Engineer: This site, on a bacterial DDE-type integrase/transposase/recombinase, consists mostly of strands bearing greasy side chains, with polar groups among them. A nanobody has to cover the grease without stranding those groups away from water.

The target sequence is: QNLLNQKFNPDKPNQVWSTDFTYISIGYKKYVYLCAILDLYSRKCIAWKLSHHMDAKLACDTLELALNKRKIEETLLFHSDQGSQFKARELRKIIDDNTIMHSFSKPGYPYE

The starting nanobody is: EVQLVESGGGLVQAGGSLRLSCVASGIGYNLDFMAWYRQPPGNERDWVATIIVDVILYADSVKGRFTVSRDNAKNTLYLQMNSLEPEDTATYYCWDILLNIWGQGTLVTVSS

Analyst: Every structure and outcome here comes from computation, with nothing measured at the bench. Numbering runs sequentially along each chain, without an antibody scheme. Each mutant is compared with the parent, the best design so far.

Engineer: Binder L57, in CDR2, rests on target I26, while L99 in CDR3 grazes target L38. Do L57I and L99D weaken predicted binding?

Analyst: No, it is about unchanged, and the parent stays. Neither new residue holds a steady contact, so these leucines apparently contribute little.

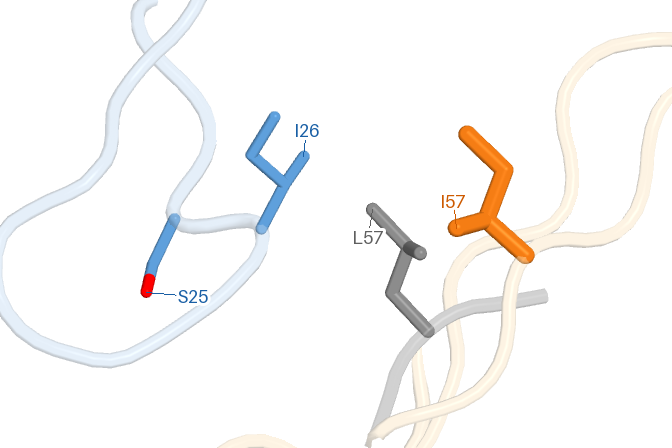
L57I near target S25 and I26, with the old side chain gray, the new one orange and target residues blue. The close-ups each come from a single predicted structure, whose polar contacts are dashed; the text follows the consensus of the predictions, so the two can differ.

Engineer: Is L57F, replacing that same leucine against target I26, a predicted upgrade or downgrade?

Analyst: An upgrade, and it becomes the parent. F57 still meets I26, and its broad ring probably covers that hydrophobic side chain more fully.

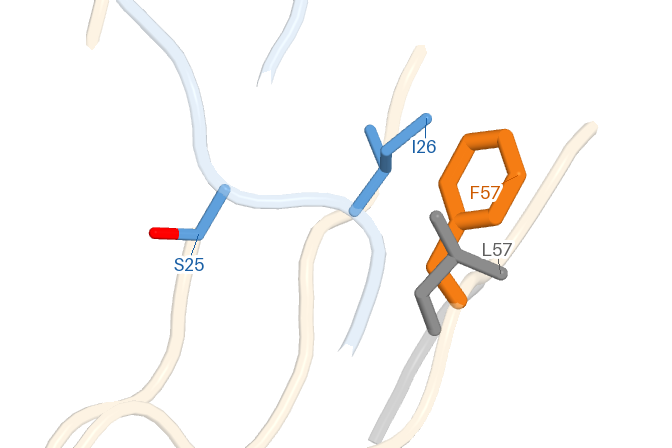
L57F beside target S25 and I26.

Engineer: Binder N30 in CDR1 and V55 in CDR2 have no lasting target contact. What do N30D and V55I do to predicted affinity?

Analyst: They raise it, and both carry forward. Neither new residue engages the target, though binder I52 takes over packing against target I24 from binder T50. The contacts don't clearly explain the gain or say which change matters.

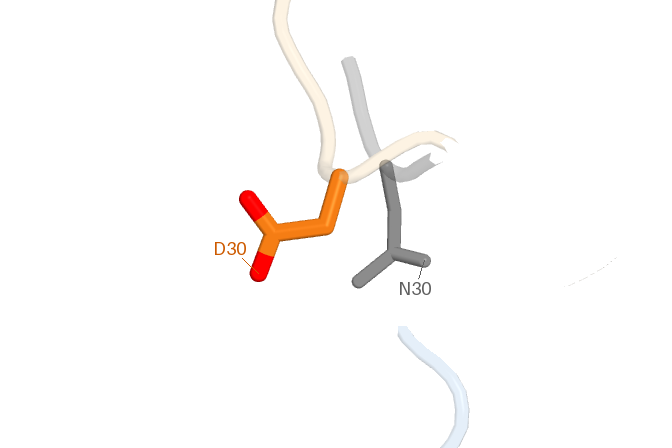
N30D, with no target residue close enough to draw.

Engineer: Binder I56 in CDR2 has no steady partner, and L99 skims target L38. Is the I56L, L99F mutant expected to bind worse?

Analyst: No, about equally, so the parent stands. L56 stays unengaged, F99 only brushes target L38 and R43, and binder T50 regains target I24. Extra hydrophobic bulk at 99 seems to find little to cover.

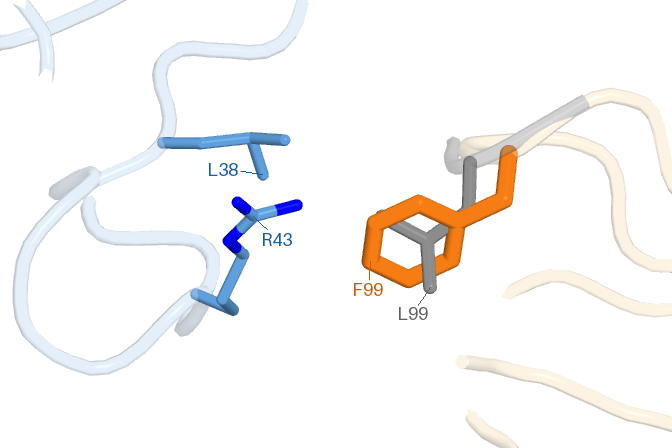
L99F near target L38 and R43.

Engineer: Binder F33 in CDR1 sits against target L34, C45 and W48, and L98 in CDR3 against A36 and C45. Do F33V and L98Q make a weaker predicted binder?

Analyst: Yes, far weaker, with no reliable placement on the target. Shrinking one side chain and making the other polar plausibly undermines the packing around C45, but their effects can't be separated.

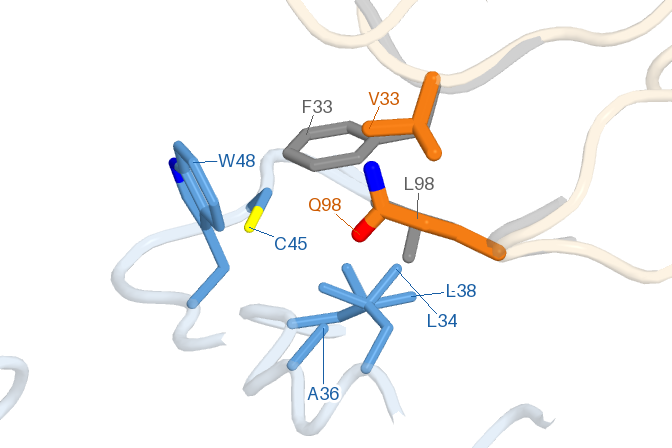
F33V and L98Q overlaid on the parent's pose, with target L34, A36, L38, C45 and W48.

Engineer: Binder V53 in CDR2 leans on target W48, as F33 does. Is F33K with V53L a predicted upgrade or downgrade?

Analyst: A large downgrade, leaving the bound arrangement uncertain. Burying lysine's charge among hydrophobic residues would be costly, though the longer leucine may also interfere.

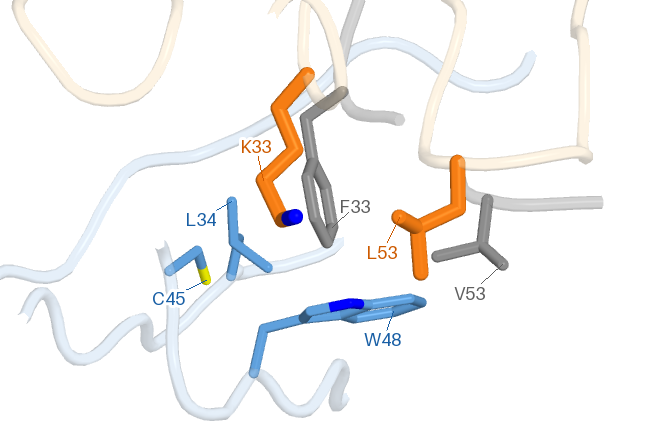
F33K and V53L with target L34, C45 and W48.

Engineer: What does F57Y, on the ring touching target I26, do to modelled affinity?

Analyst: It leaves it about the same, and F57 stays. Tyrosine keeps the I26 contact, suggesting that the ring does the work and the hydroxyl adds little.

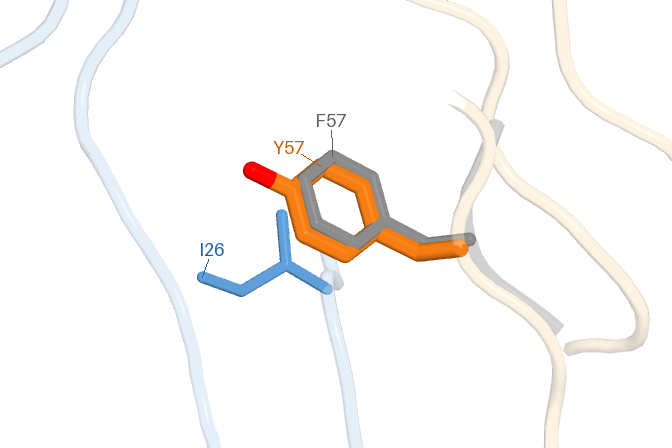
F57Y beside target I26.

Engineer: Binder I52 in CDR2 nestles against target I24, W48 and L50, with V53 also on W48. Is the I52Y, V53M mutant expected to bind worse?

Analyst: Yes, far worse, and no dependable pose emerges. Both replacements are larger, so crowding around W48 is a reasonable guess.

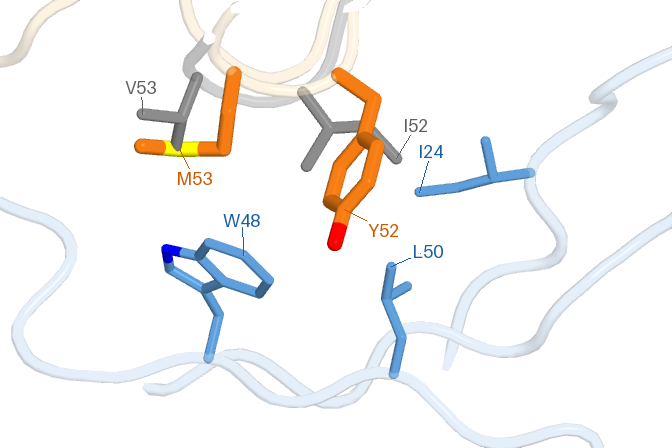
I52Y and V53M with target I24, W48 and L50.

Engineer: Binder F33 and I52 share target W48 as a partner. Do F33M and I52Y together weaken predicted binding?

Analyst: Yes, greatly, and the docking is again uncertain. Tyrosine at 52 is common to this mutant and the previous one, which makes it suspect, but losing the ring at 33 could matter too.

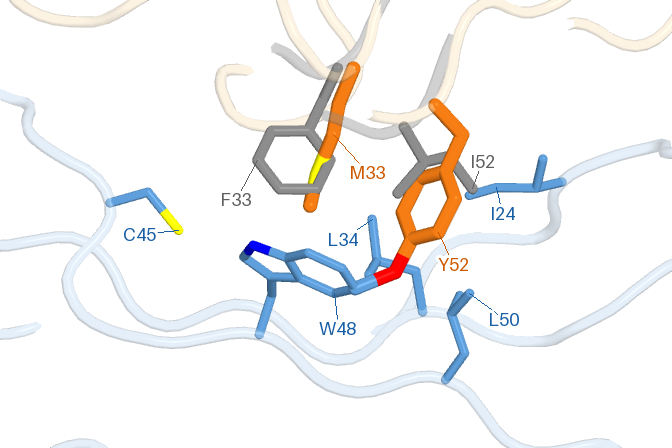
F33M and I52Y with target I24, L34, C45, W48 and L50.

Engineer: In CDR3, binder I97 covers target T22 and I24, and L98 covers A36 and C45. Is I97M with L98I a predicted upgrade or downgrade?

Analyst: A downgrade. M97 keeps only I24, I98 moves to L38, and binder F33 also loses C45. Both replacements are hydrophobic, so shape appears to matter as well as greasiness.

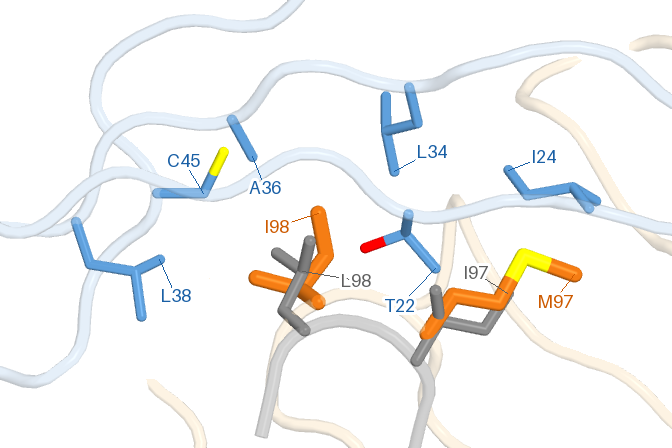
I97M and L98I with target T22, I24, L34, A36, L38 and C45.

Engineer: Binder T50 in CDR2 hydrogen-bonds to the backbone of target S25, and W95 in CDR3 lies on I24. What do T50L and W95Q do to predicted affinity?

Analyst: They reduce it. L50 reaches I24, but its side chain cannot hydrogen-bond, and Q95 makes no steady contact. The pose shifts: binder F57 trades target I26 for L50, framework W47 leaves target G27, and I52 leaves I24. The lost bond or the lost ring may have been holding the binder in register.

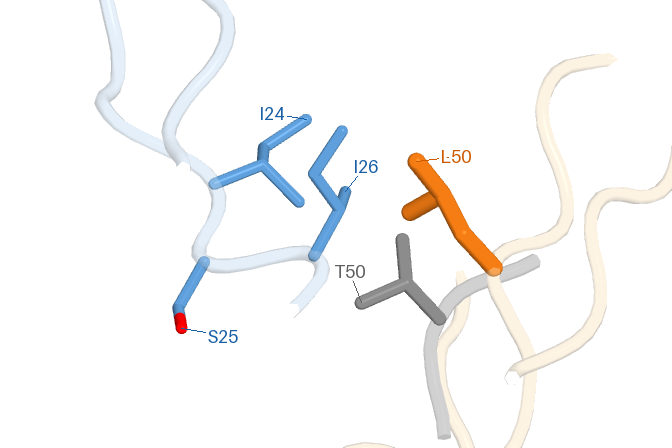
T50L near target I24, S25 and I26.

Engineer: Back at the two residues against target W48, is the F33D, I52V mutant expected to bind worse?

Analyst: Yes, far worse, without a trustworthy pose. Aspartate would bring a charge into a hydrophobic patch, probably a harsher change than trimming isoleucine to valine.

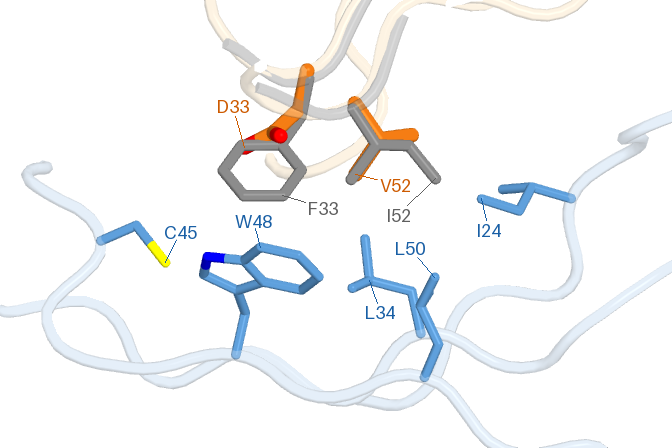
F33D and I52V overlaid on the parent's pose, with target I24, L34, C45, W48 and L50.

Engineer: Does F33M alone, replacing the ring on target L34, C45 and W48, weaken predicted binding?

Analyst: Yes. M33 retains only W48, and binder I52 loses target L50. A flexible chain seems unable to span the patch as the ring does. The drop is smaller than with I52Y included, which also counts against that tyrosine.

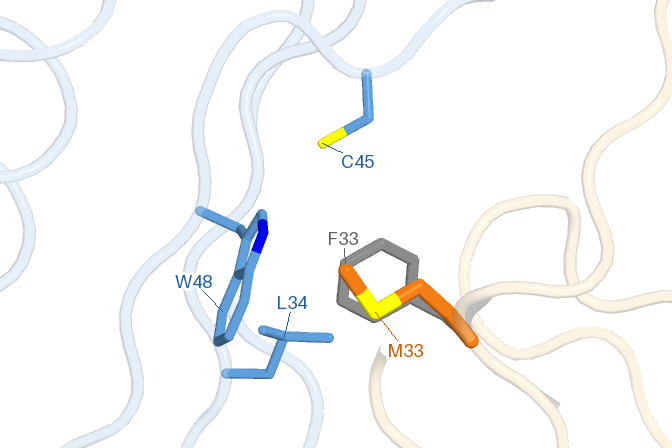
F33M with target L34, C45 and W48.

Engineer: Binder F57 rests on target I26, and L99 hardly reaches L38. Is F57W with L99D a predicted upgrade or downgrade?

Analyst: An upgrade, and this is the new parent. W57 stays on I26 and D99 forms a salt bridge with target R43, although binder I52 lets go of target L50. The wider ring and the charge pair could each help. L99D made no such bridge alongside L57I, so its value may depend on context.

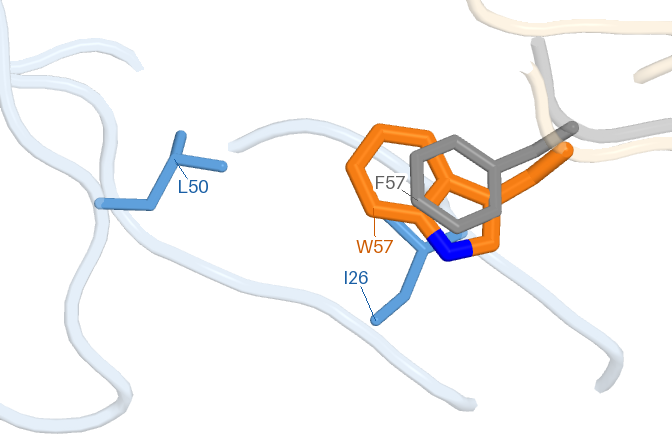
F57W near target I26 and L50.

Engineer: Binder L31 in CDR1 has no steady contact, while W57 covers target I26. What do L31V and W57F do to modelled affinity?

Analyst: They lower it. F57 still touches I26, and V31 remains unengaged. That fits a preference for tryptophan's larger surface, though L31V might disturb its own loop.

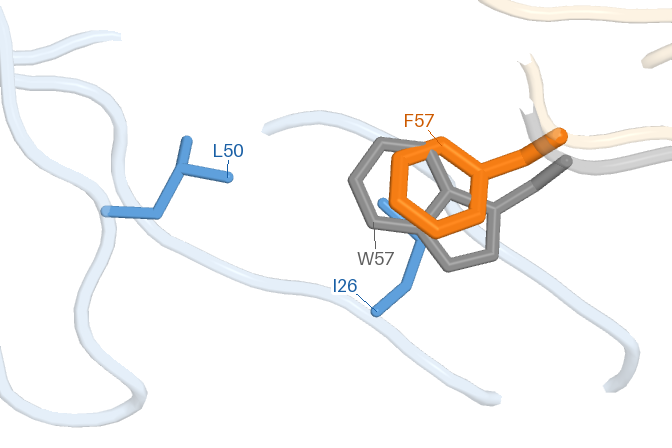
W57F near target I26 and L50.

Engineer: Binder Y29 in CDR1 lacks a steady partner, and I52 now meets target I24 and W48. Is the Y29F, I52V mutant expected to bind worse?

Analyst: No, about equally, and the parent remains. F29 makes no lasting contact, while V52 keeps W48 and gives up I24. Trimming here looks tolerable, which points to F33D as the main trouble in the earlier pairing with I52V.

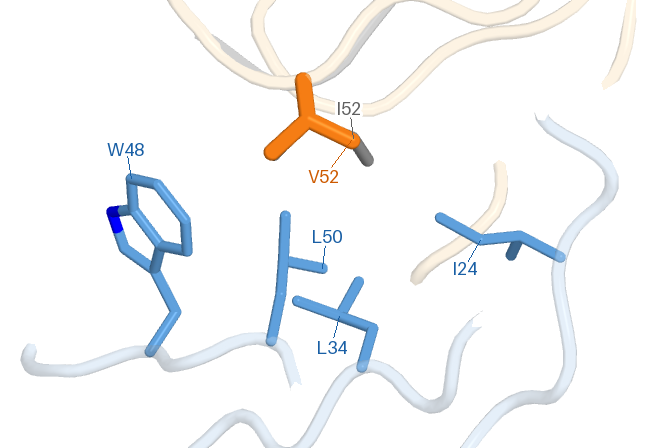
I52V with target I24, L34, W48 and L50.

Engineer: Binder L98 sits on target C45, and D99 pairs with R43. Do L98F and D99N make a weaker predicted binder?

Analyst: Yes, much weaker. F98 lies against A36 and L38 instead of C45, and neutral N99 merely grazes R43. Poor ring fit and the lost charge pair may both contribute.

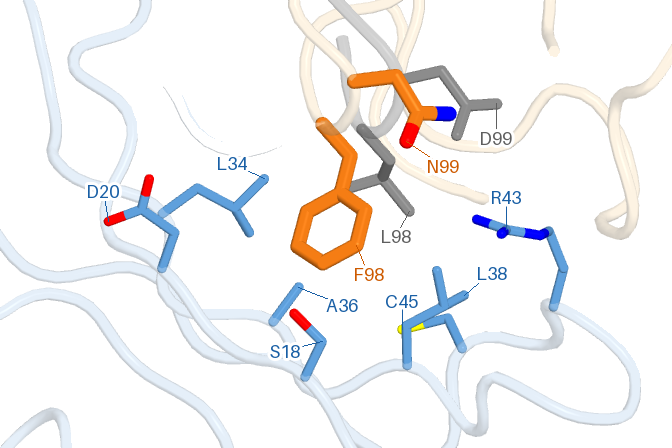
L98F and D99N with target S18, D20, L34, A36, L38, R43 and C45.

Engineer: Binder Y29 has no steady contact, and F33 spans target L34, C45 and W48. Is Y29N with F33L a predicted upgrade or downgrade?

Analyst: A downgrade. N29 stays unengaged, and L33 misses C45. Binder L98 picks up target L34 and W48, I52 trades W48 for L50, I97 loses T22, and the salt bridge disappears. The neighbors may be rearranging around the smaller residue at 33, though Y29N could play a part.

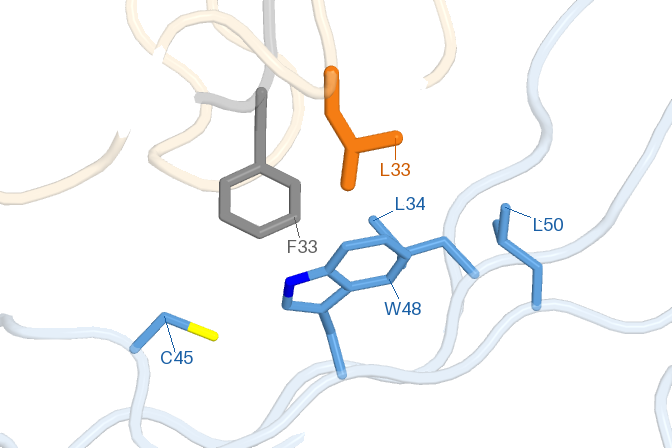
F33L with target L34, C45, W48 and L50.

Engineer: Binder T50 bonds to the target's S25 backbone, and W95 now covers T22 and I24. What do T50Q and W95G do to predicted affinity?

Analyst: They reduce it. Q50 preserves the hydrogen bond and adds packing on I24, but G95 has no steady contact and binder I97 loses I24. Since the bond survives, the missing tryptophan is the likelier cause.

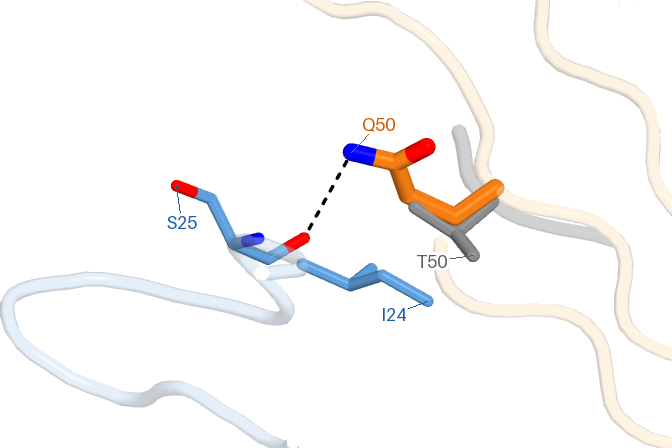
T50Q near target I24 and S25.

Engineer: Which design comes out best overall?

Analyst: The one carrying N30D, V55I, L57W and L99D. It is predicted to bind far better than the start, with a confidently modelled interface.

Its sequence is: EVQLVESGGGLVQAGGSLRLSCVASGIGYDLDFMAWYRQPPGNERDWVATIIVDIIWYADSVKGRFTVSRDNAKNTLYLQMNSLEPEDTATYYCWDILDNIWGQGTLVTVSS

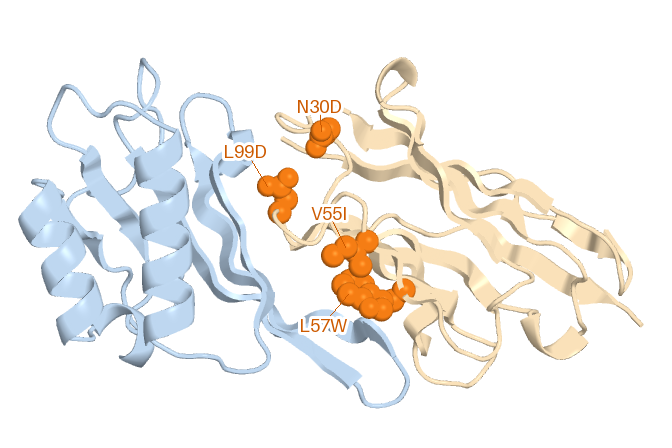
The final complex, with the target pale blue, the binder pale orange and side chains that differ from the start as orange spheres.

Engineer: So what does this target want from a binder?

Analyst: The predictions favor closely fitted hydrophobic side chains, backed by a few polar links. Binder F33 spans target L34, C45 and W48, with compact aliphatic residues at 52 and 53 also on W48. W95 and I97 cover target T22 and I24, and L98 fits against C45. Target I26 favors an aromatic at binder position 57, probably tryptophan, while framework W47 lies along target S25 to G27.

Among the polar links, binder T50 and framework Y37 hydrogen-bond to target S25, and an aspartate at 99 can pair with target R43. D30 and I55 come with a predicted gain, but have no clear role at the interface.

The predictions argue against giving up the ring at 33, especially for a charge, and against tyrosine at 52. They also caution against removing W95 or reshaping L98, although those changes only appear alongside others.